# Mutational analysis of a minibinder against dCTP deaminase

Target, dCTP deaminase from Methylobacterium: MAILPAQTIRAIRPIYPFVERSVFEGRSYGLSSAGYDVRIAQDIWLWPFWGRLASTIEHFDIPTDVLARVCDKSSNARKFIMVQNTVAEPGWKGFLTLELTRFLPWPVKIKAGTPIAQIIFERLEEPTEQPYEGRYQNQAAGPQPAIPATLENVG

Starting binder, 65 residues: MSAIVRMAEAILDAGRHKLEKYSEEEYREMVESYVEYAGDGLSPEEKEETKEKLVELIRKYLAAQ

In silico complex, binder last:
């Protein structure tokens, strides 16, 4: 169907804490016209070519008729701070783990609270009959390492 | 000797002119982050030695400017 606009995101509140468009050190976060900008929870240094895990301040509660995509913010991408564009499946709840890399030949510090990624929400044609029940359900705050897949916890 | 030390040295050397804008606290944080993250497989003692080695390298570059 379609990408959810601001008023629909506000109504379903798939993210907590939920804030209207706000600013942190010259960068926007919170609700945008058709997405939601999330913030990194940790101070980190990214060194060239090494990836690093981080996490969001925000907790996610994705309805069974919505899929969420993690997208780069232009202001970070212009500094070659890249976030992996992963998917939060319908029915998933938890804190988002961010997979970050730096593609310039000099380290960069990212302060806790920095707007780091934008989340785009898409409406499914209908609610899924197979909501997320996998290994990252109720993922805790803080960056979480990969968990091996089994048939019991796939997702 | 160690590959992770040599990689950090190369990065710091290539950008040594940028070190002037950091306080000692800042470049210690920067080094600590690298060693703790990239130094998987080093003992705690080796990590501390590596951190101090890289901090001394930065001090050397700053003194030469």
């Amino acid at each position: 169907m379609a990408i959810l606009p601001a008023q629909t995101i506000r109504a379903i509140r798939p993210i907590y804490p939920f804030v209207e468009r706000s600013v942190f050190e010259g960068r926007s976060y919170g609700l945008s016209s058709a997405g939601y900008d999330v913030r990194i929870a940790q101070d980190i240094w990214l060194w060239p070519f090494w990836g690093r895990l981080a996490s969001t301040i925000e907790h996610f509660d994705i309805p069974t008729d919505v899929l969420a995509r993690v997208c780069d913010k232009s202001s970070n991408a212009r500094k070659f701070i890249m976030v992996q564009n992963t998917v939060a499946e319908p029915g998933w709840k938890g804190f988002l783990t961010l997979e970050l890399t730096r593609f310039l030949p000099w380290p960069v510090k990212i302060k806790a609270g920095t707007p780091i990624a934008q989340i785009i929400f898409e409406r499914l044609e209908e609610p899924t009959e197979q909501p997320y029940e996998g290994r990252y359900q109720n993922q805790a705050a803080g960056p979480q390492p990969a968990i091996p897949a089994t048939l019991e916890n796939v997702g | 000797m160690s590959a992770i030390v040599r990689m950090a040295e190369a990065i710091l050397d290539a950008g040594r002119h940028k070190l002037e804008k950091y306080s000692e606290e800042e470049y210690r944080e920067m080094v600590e982050s690298y060693v703790e993250y990239a130094g998987d497989g080093l003992s705690p003692e080796e990590k501390e030695e590596t951190k101090e080695k890289l901090v001394e390298l930065i001090r050397k570059y700053l003194a030469a400017q």

The target site comprised strands and loops bearing tryptophans (Trp45, Trp47, Trp50, Trp106), prolines (Pro48, Pro105, Pro107) and the basic residues Arg52 and Lys109. Helix 1 of the starting binder lay against Trp47, Pro48, Trp50 and Trp106, while helix 2 covered Trp45, Trp47 and Trp50 and reached the basic residues. All structures and binding outcomes were computed, not measured.

Each mutant was built from and compared with the parent sequence, meaning the best design at that point.

## 1. H17F

Binding was evaluated for H17F, which was predicted to hurt it severely. Binder His17, in helix 1, had made no stable target contact, yet the mutant could not be placed reliably on the target. The contacts did not explain the loss, and the starting design remained the parent.

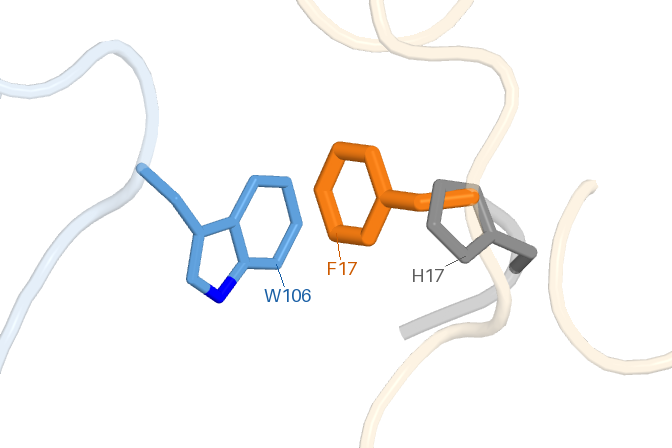
H17F overlaid on the parent's pose near target Trp106, with the old side chain in gray, the new one in orange and the target in blue. Only one of the repeated predictions is pictured each time, with dashes for its possible hydrogen bonds; the discussion ignores those that don't recur across predictions.

## 2. I4V, S33Q, Y37Q and Y61L

For I4V, S33Q, Y37Q and Y61L together, the computed verdict was a loss. In helix 2, binder Ser33 had hydrogen-bonded to target Arg52 and the Trp45 backbone, and Tyr37 had rested against target Gly51 and Arg52. Ile4 and Tyr61 had no persistent contacts. Disruption along helix 2 was therefore a plausible cause, but the mutant gave no dependable complex to confirm it and was discarded.

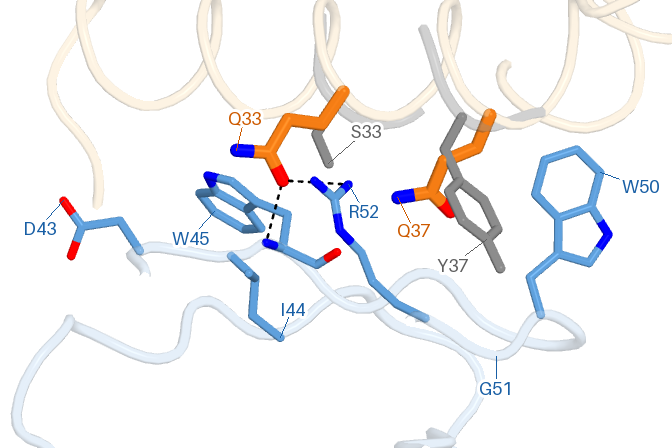
S33Q and Y37Q with target Trp45, Trp50, Gly51 and Arg52.

## 3. I11M, G15N, E26L and Y37E

With I11M, G15N, E26L and Y37E, the binder was expected to bind the target less readily. Binder Ile11 had sat among target Trp47, Pro48 and Trp106, whereas Gly15 and Glu26 had only grazed the site. A more flexible side chain at position 11, or removal of the Tyr37 ring from target Arg52, may have weakened packing. The mutant's placement was uncertain, and the parent sequence was kept.

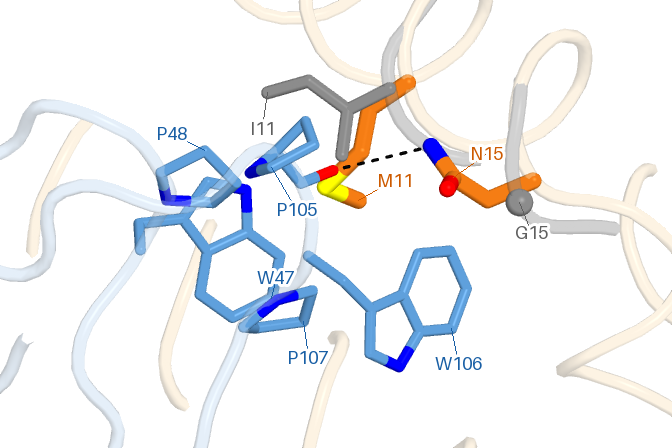
I11M and G15N with target Trp47, Pro48, Pro105 and Trp106.

## 4. A8V, K18V, Y22F and Y34W

The predicted affinity of the A8V, K18V, Y22F and Y34W mutant decreased sharply. Binder Ala8 and Tyr34 had both contacted target Trp47, so enlarging them may have crowded its ring. Binder Lys18 and Tyr22 had lain against target Trp106, and Y22F removed the hydroxyl available for hydrogen bonding there. No reliable binding mode emerged, and none of the mutations was retained.

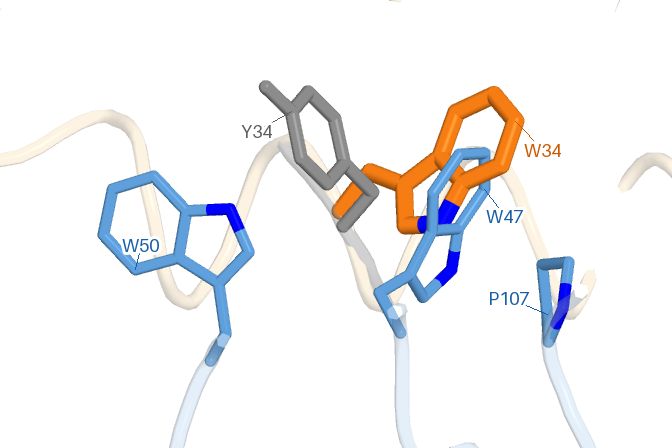
Y34W overlaid on the parent's pose, with target Trp47, Trp50 and Pro107.

## 5. M7F

Engineered into the parent sequence, M7F tightened modelled binding. Binder Met7, in helix 1, had touched only target Trp50, whereas Phe7 also reached Pro48 and Phe49. A flat, rigid ring probably complemented this aromatic and proline surface better than a flexible methionine did. M7F was carried forward.

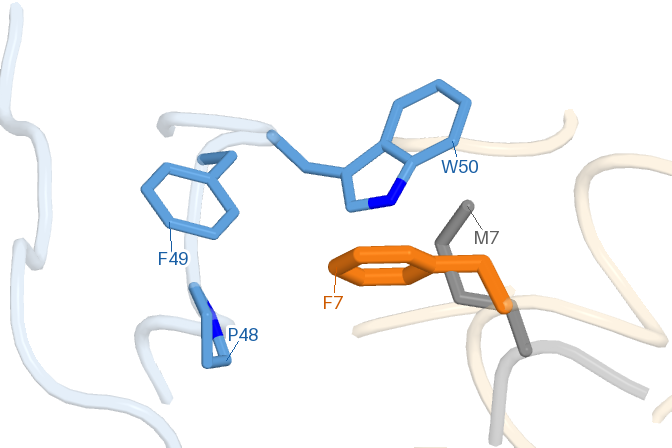
M7F with target Pro48, Phe49 and Trp50.

## 6. H17F, K18F, S33D and G41D

Binding was evaluated for H17F, K18F, S33D and G41D, which together were predicted to help. Binder Asp33 kept the hydrogen bond to the target Trp45 backbone, added packing against Ile44 and formed a salt bridge with Arg52 in place of serine's hydrogen bond. Phe18 covered target Pro105 as well as Trp106, while Phe17 and Asp41 made no lasting contact.

Elsewhere, binder Tyr22 engaged target Pro107 and binder Glu26 settled against Trp45, although Phe7 lost Pro48 and Phe49, and Ile4 lost a contact with Trp50. Charge pairing and broader aromatic packing were plausible contributors, but this mutant did not separate them. All four mutations entered the parent sequence, including H17F, which had been unfavorable alone.

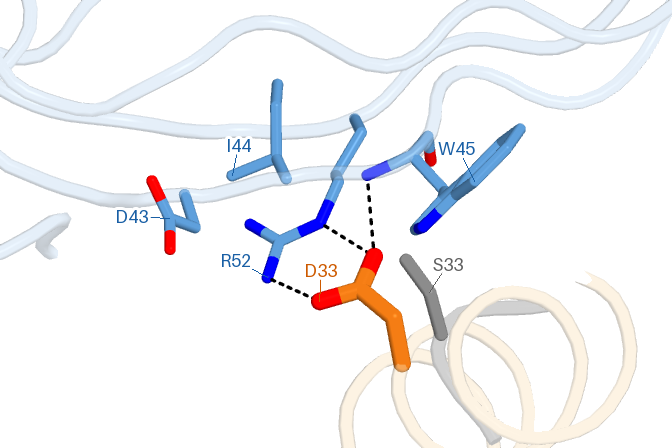
S33D with target Asp43, Ile44, Trp45 and Arg52.

## 7. D33F

For D33F, the computed verdict was a large loss. Phenylalanine could not reproduce the salt bridge from binder Asp33 to target Arg52, nor offer a side-chain hydrogen bond to the Trp45 backbone. The mutant had no well-defined position on the target, suggesting that this spot needed polar chemistry despite the nearby tryptophans. Asp33 was retained.

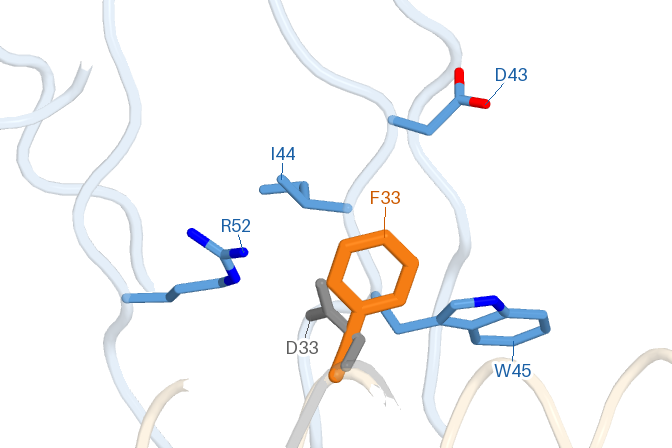
D33F overlaid on the parent's pose, with target Ile44, Trp45 and Arg52.

## 8. F18H and E26P

Carrying F18H and E26P, the binder was predicted to bind much less readily. Histidine placed a more polar ring where binder Phe18 had met target Pro105 and Trp106. Proline replaced a side chain that had lain along target Trp45 and may also have distorted helix 2. Either change could have accounted for the poorly defined complex, and both were dropped.

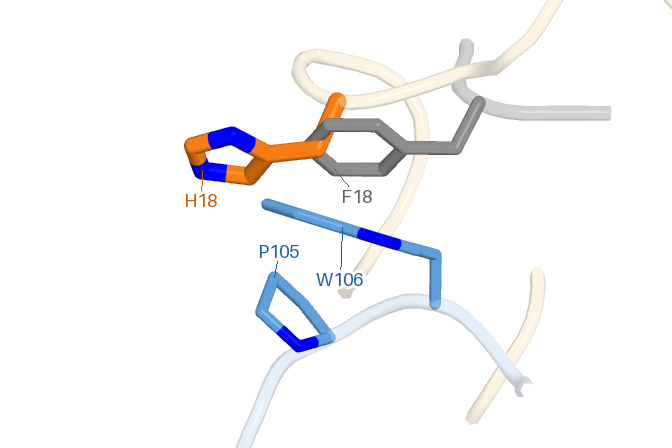
F18H overlaid on the parent's pose, with target Pro105 and Trp106.

## 9. A8Y, I11M, K21I and M30Y

The computed affinity of the A8Y, I11M, K21I and M30Y mutant fell steeply. Binder Met30 had nestled among target Trp45, Trp47 and Pro107, and Ala8 had abutted Trp47, so tyrosines may have been too bulky for these spaces. Ile11 had contacted target Pro48, while Lys21 had only brushed Trp106. Without a trustworthy structure the cause stayed unresolved, and the parent sequence stood.

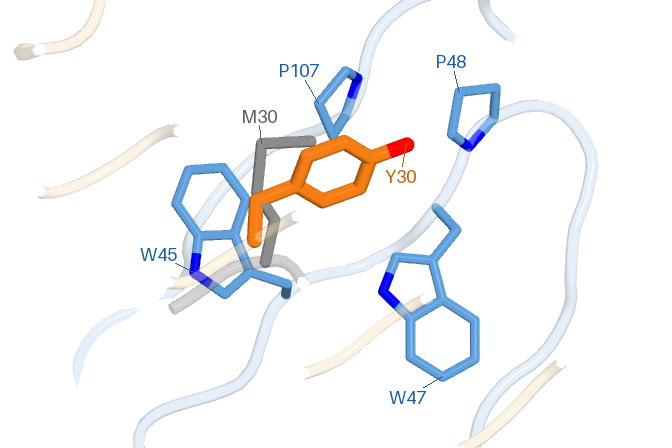
M30Y with target Trp45, Trp47, Pro48 and Pro107.

## 10. D33Y

Introduced into the parent sequence, D33Y greatly loosened predicted binding. As with phenylalanine, no convincing complex was obtained. The tyrosine hydroxyl apparently could not substitute for a compact carboxylate lying between target Arg52 and the Trp45 backbone. The binder kept Asp33.

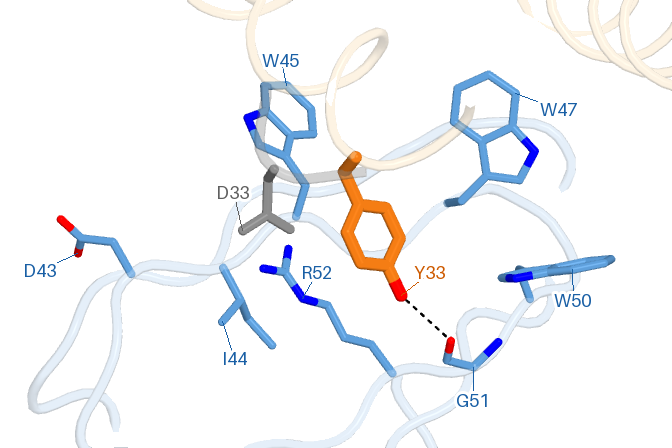
D33Y with target Ile44, Trp45, Trp47, Trp50 and Arg52.

## 11. E29F

Binding was evaluated for E29F, which hurt it badly in the prediction. Binder Glu29, in helix 2, had formed a salt bridge with target Lys109 while lying against and hydrogen-bonding to Trp45. A phenyl ring could supply neither polar interaction, which may explain why the mutant found no reliable placement. The mutation was rejected.

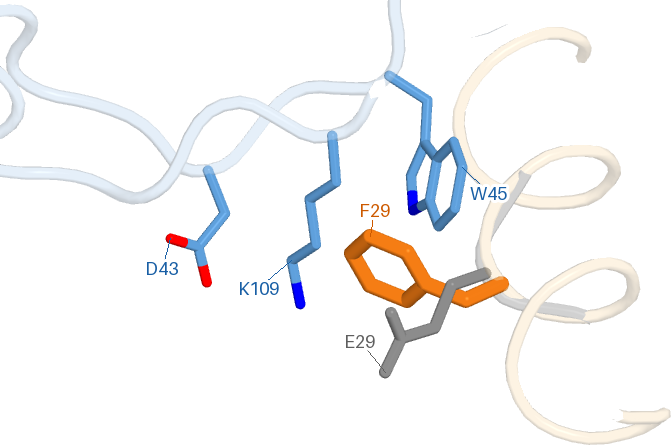
E29F overlaid on the parent's pose, with target Asp43, Trp45 and Lys109.

## 12. F7M

For the reversion F7M, the modelled verdict was a loss. Both side chains contacted target Trp50, and binder Ile11 even gained contact with Trp47, so the contact pattern alone did not account for the result. It nevertheless agreed with mutant 5, suggesting that a ring fitted Trp50 better. Phe7 stayed.

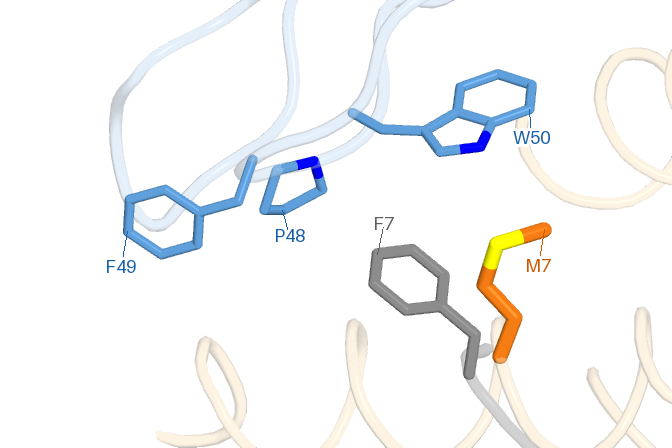
F7M with target Pro48, Phe49 and Trp50.

## 13. I11L, G15S, D33L and A38E

With I11L, G15S, D33L and A38E, the binder was expected to engage the target far less readily. D33L removed the charge paired with target Arg52, and A38E put a charge where a methyl group had met target Trp50. In helix 1, Ile11 had contacted target Pro48 and Gly15 had skimmed Pro105. Several changes could thus have been harmful; the binding mode was indeterminate, and the set was discarded.

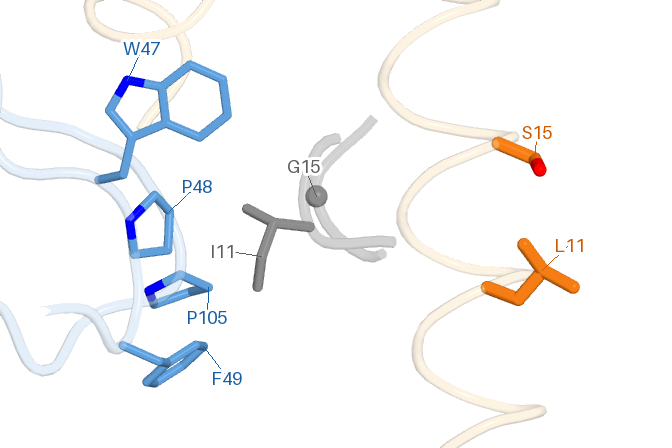
I11L and G15S overlaid on the parent's pose, with target Trp47, Pro48, Phe49 and Pro105.

## 14. Y37H

The predicted affinity of the Y37H mutant increased. Binder Tyr37 had spread across target Trp50, Arg52 and Leu53, hydrogen-bonding to the Leu53 backbone. His37 instead concentrated on Arg52, resting against it and forming a hydrogen bond. In helix 1, binder Ile4, Ile11 and Phe17 gained contact with target Trp50, Trp47 and Pro105, respectively, so the smaller ring may have let the binder seat more closely. Y37H was carried forward.

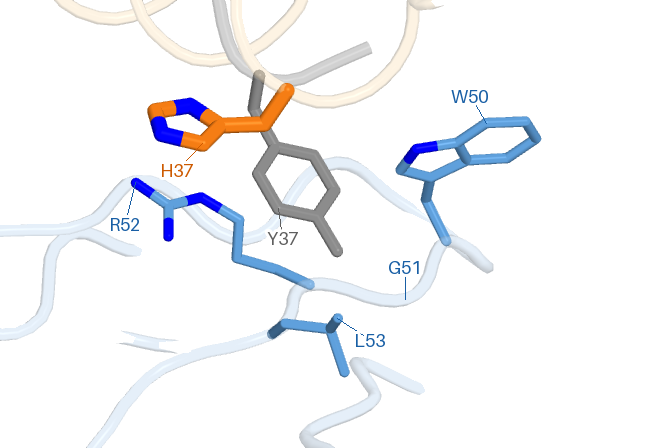
Y37H with target Trp50, Gly51, Arg52 and Leu53.

## 15. D41G

Engineered into the parent sequence, the reversion D41G loosened computed binding. Neither residue at this binder loop position contacted the target consistently, although binder Phe17 lost its contact with target Pro105. Any effect was presumably indirect, perhaps through the greater flexibility of glycine. Asp41 was kept.

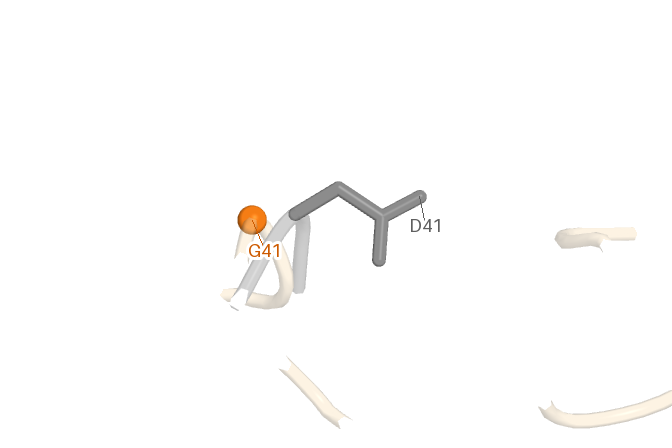
D41G, with no target residue near enough to be shown.

## 16. M1Q and Y22L

Binding was evaluated for M1Q and Y22L, which jointly were predicted to help. Binder Tyr22, in the loop after helix 1, had contacted target Trp45 and Pro107 and hydrogen-bonded to the Pro107 backbone. Leu22 only grazed Trp45, and binder Glu29 lost its hydrogen bond to that residue. Position 1 had no stable contact before or after. These changes did not explain the gain, and neither mutation could be credited alone. Both joined the parent sequence.

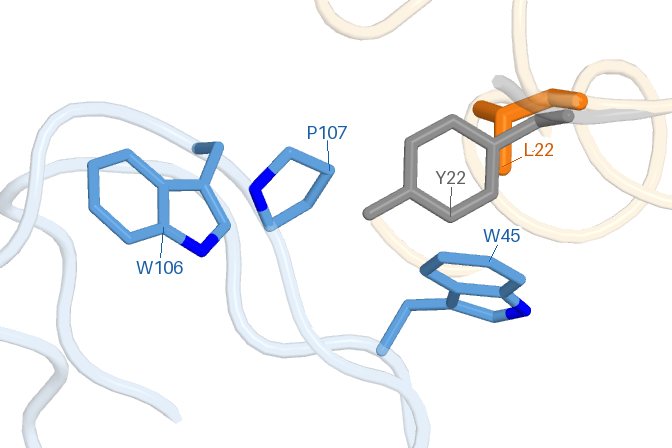
Y22L with target Trp45, Trp106 and Pro107.

## 17. I11L

For I11L, the computed verdict was a heavy loss. Binder Leu11 contacted target Trp47 and Pro48 just as Ile11 had, so no missing partner explained it. Because these isomers differ only in branching, the shape of isoleucine may have suited the surface more precisely. Ile11 was retained.

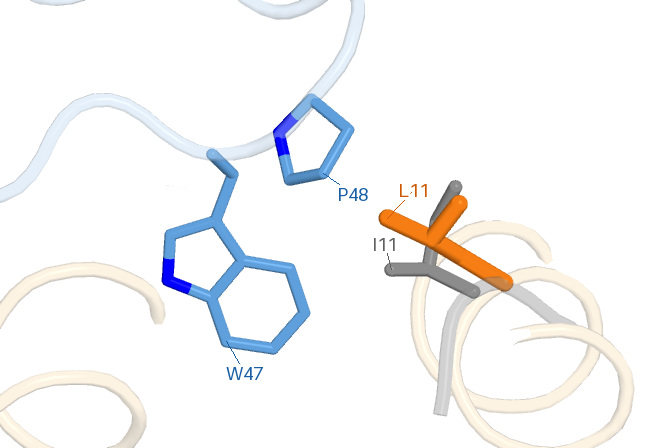
I11L with target Trp47 and Pro48.

## Final design and target preferences

The best design was mutant 16: QSAIVRFAEAILDAGRFFLEKLSEEEYREMVEDYVEHAGDDLSPEEKEETKEKLVELIRKYLAAQ

It carried M1Q, M7F, H17F, K18F, Y22L, S33D, Y37H and G41D. It was predicted to bind far better than the starting design, and its interface was modelled with confidence.

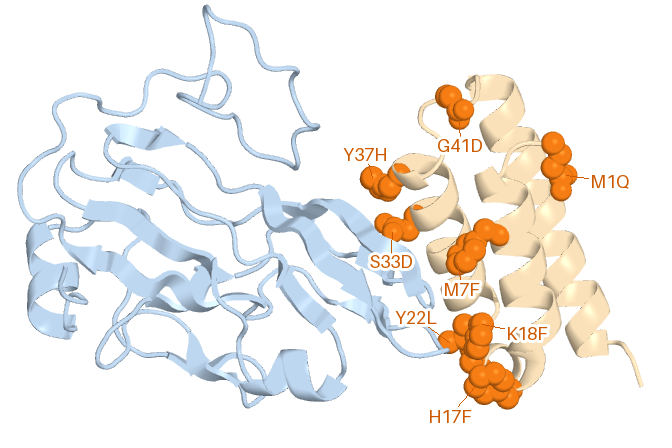
The final complex, with the target in pale blue, the binder in pale orange and side chains that differ from the start as orange spheres.

Along binder helix 1, the predictions favored closely fitted hydrophobic side chains. Single mutants supported phenylalanine over methionine at position 7, against target Trp50, and isoleucine over leucine at position 11, against Trp47 and Pro48. Binder Ile4, Ala8 and Leu12 completed this face. Phe17 and Phe18 covered the target loop from Pro105 to Pro107, although they were favorable only as part of a combined mutant.

Along helix 2, the predictions favored polar partners for the target's basic residues: Glu29 for Lys109, and Asp33 and His37 for Arg52. Beside these, binder Met30, Tyr34 and Ala38 packed against the target tryptophans, and combined mutants that replaced them fared worse. In the binder loops, aspartate was preferred to glycine at position 41, and Tyr22 was dispensable when changed together with Met1.

The clearest changes to avoid were aromatic replacements of the acids at positions 29 and 33, and leucine at position 11. Evidence against extra bulk at positions 8, 30 and 34, proline at 26 and charge at 38 was weaker because those mutations were never isolated. Overall, the predictions favored a binder that matched the shape of the target's tryptophans and prolines while keeping salt bridges to Arg52 and Lys109.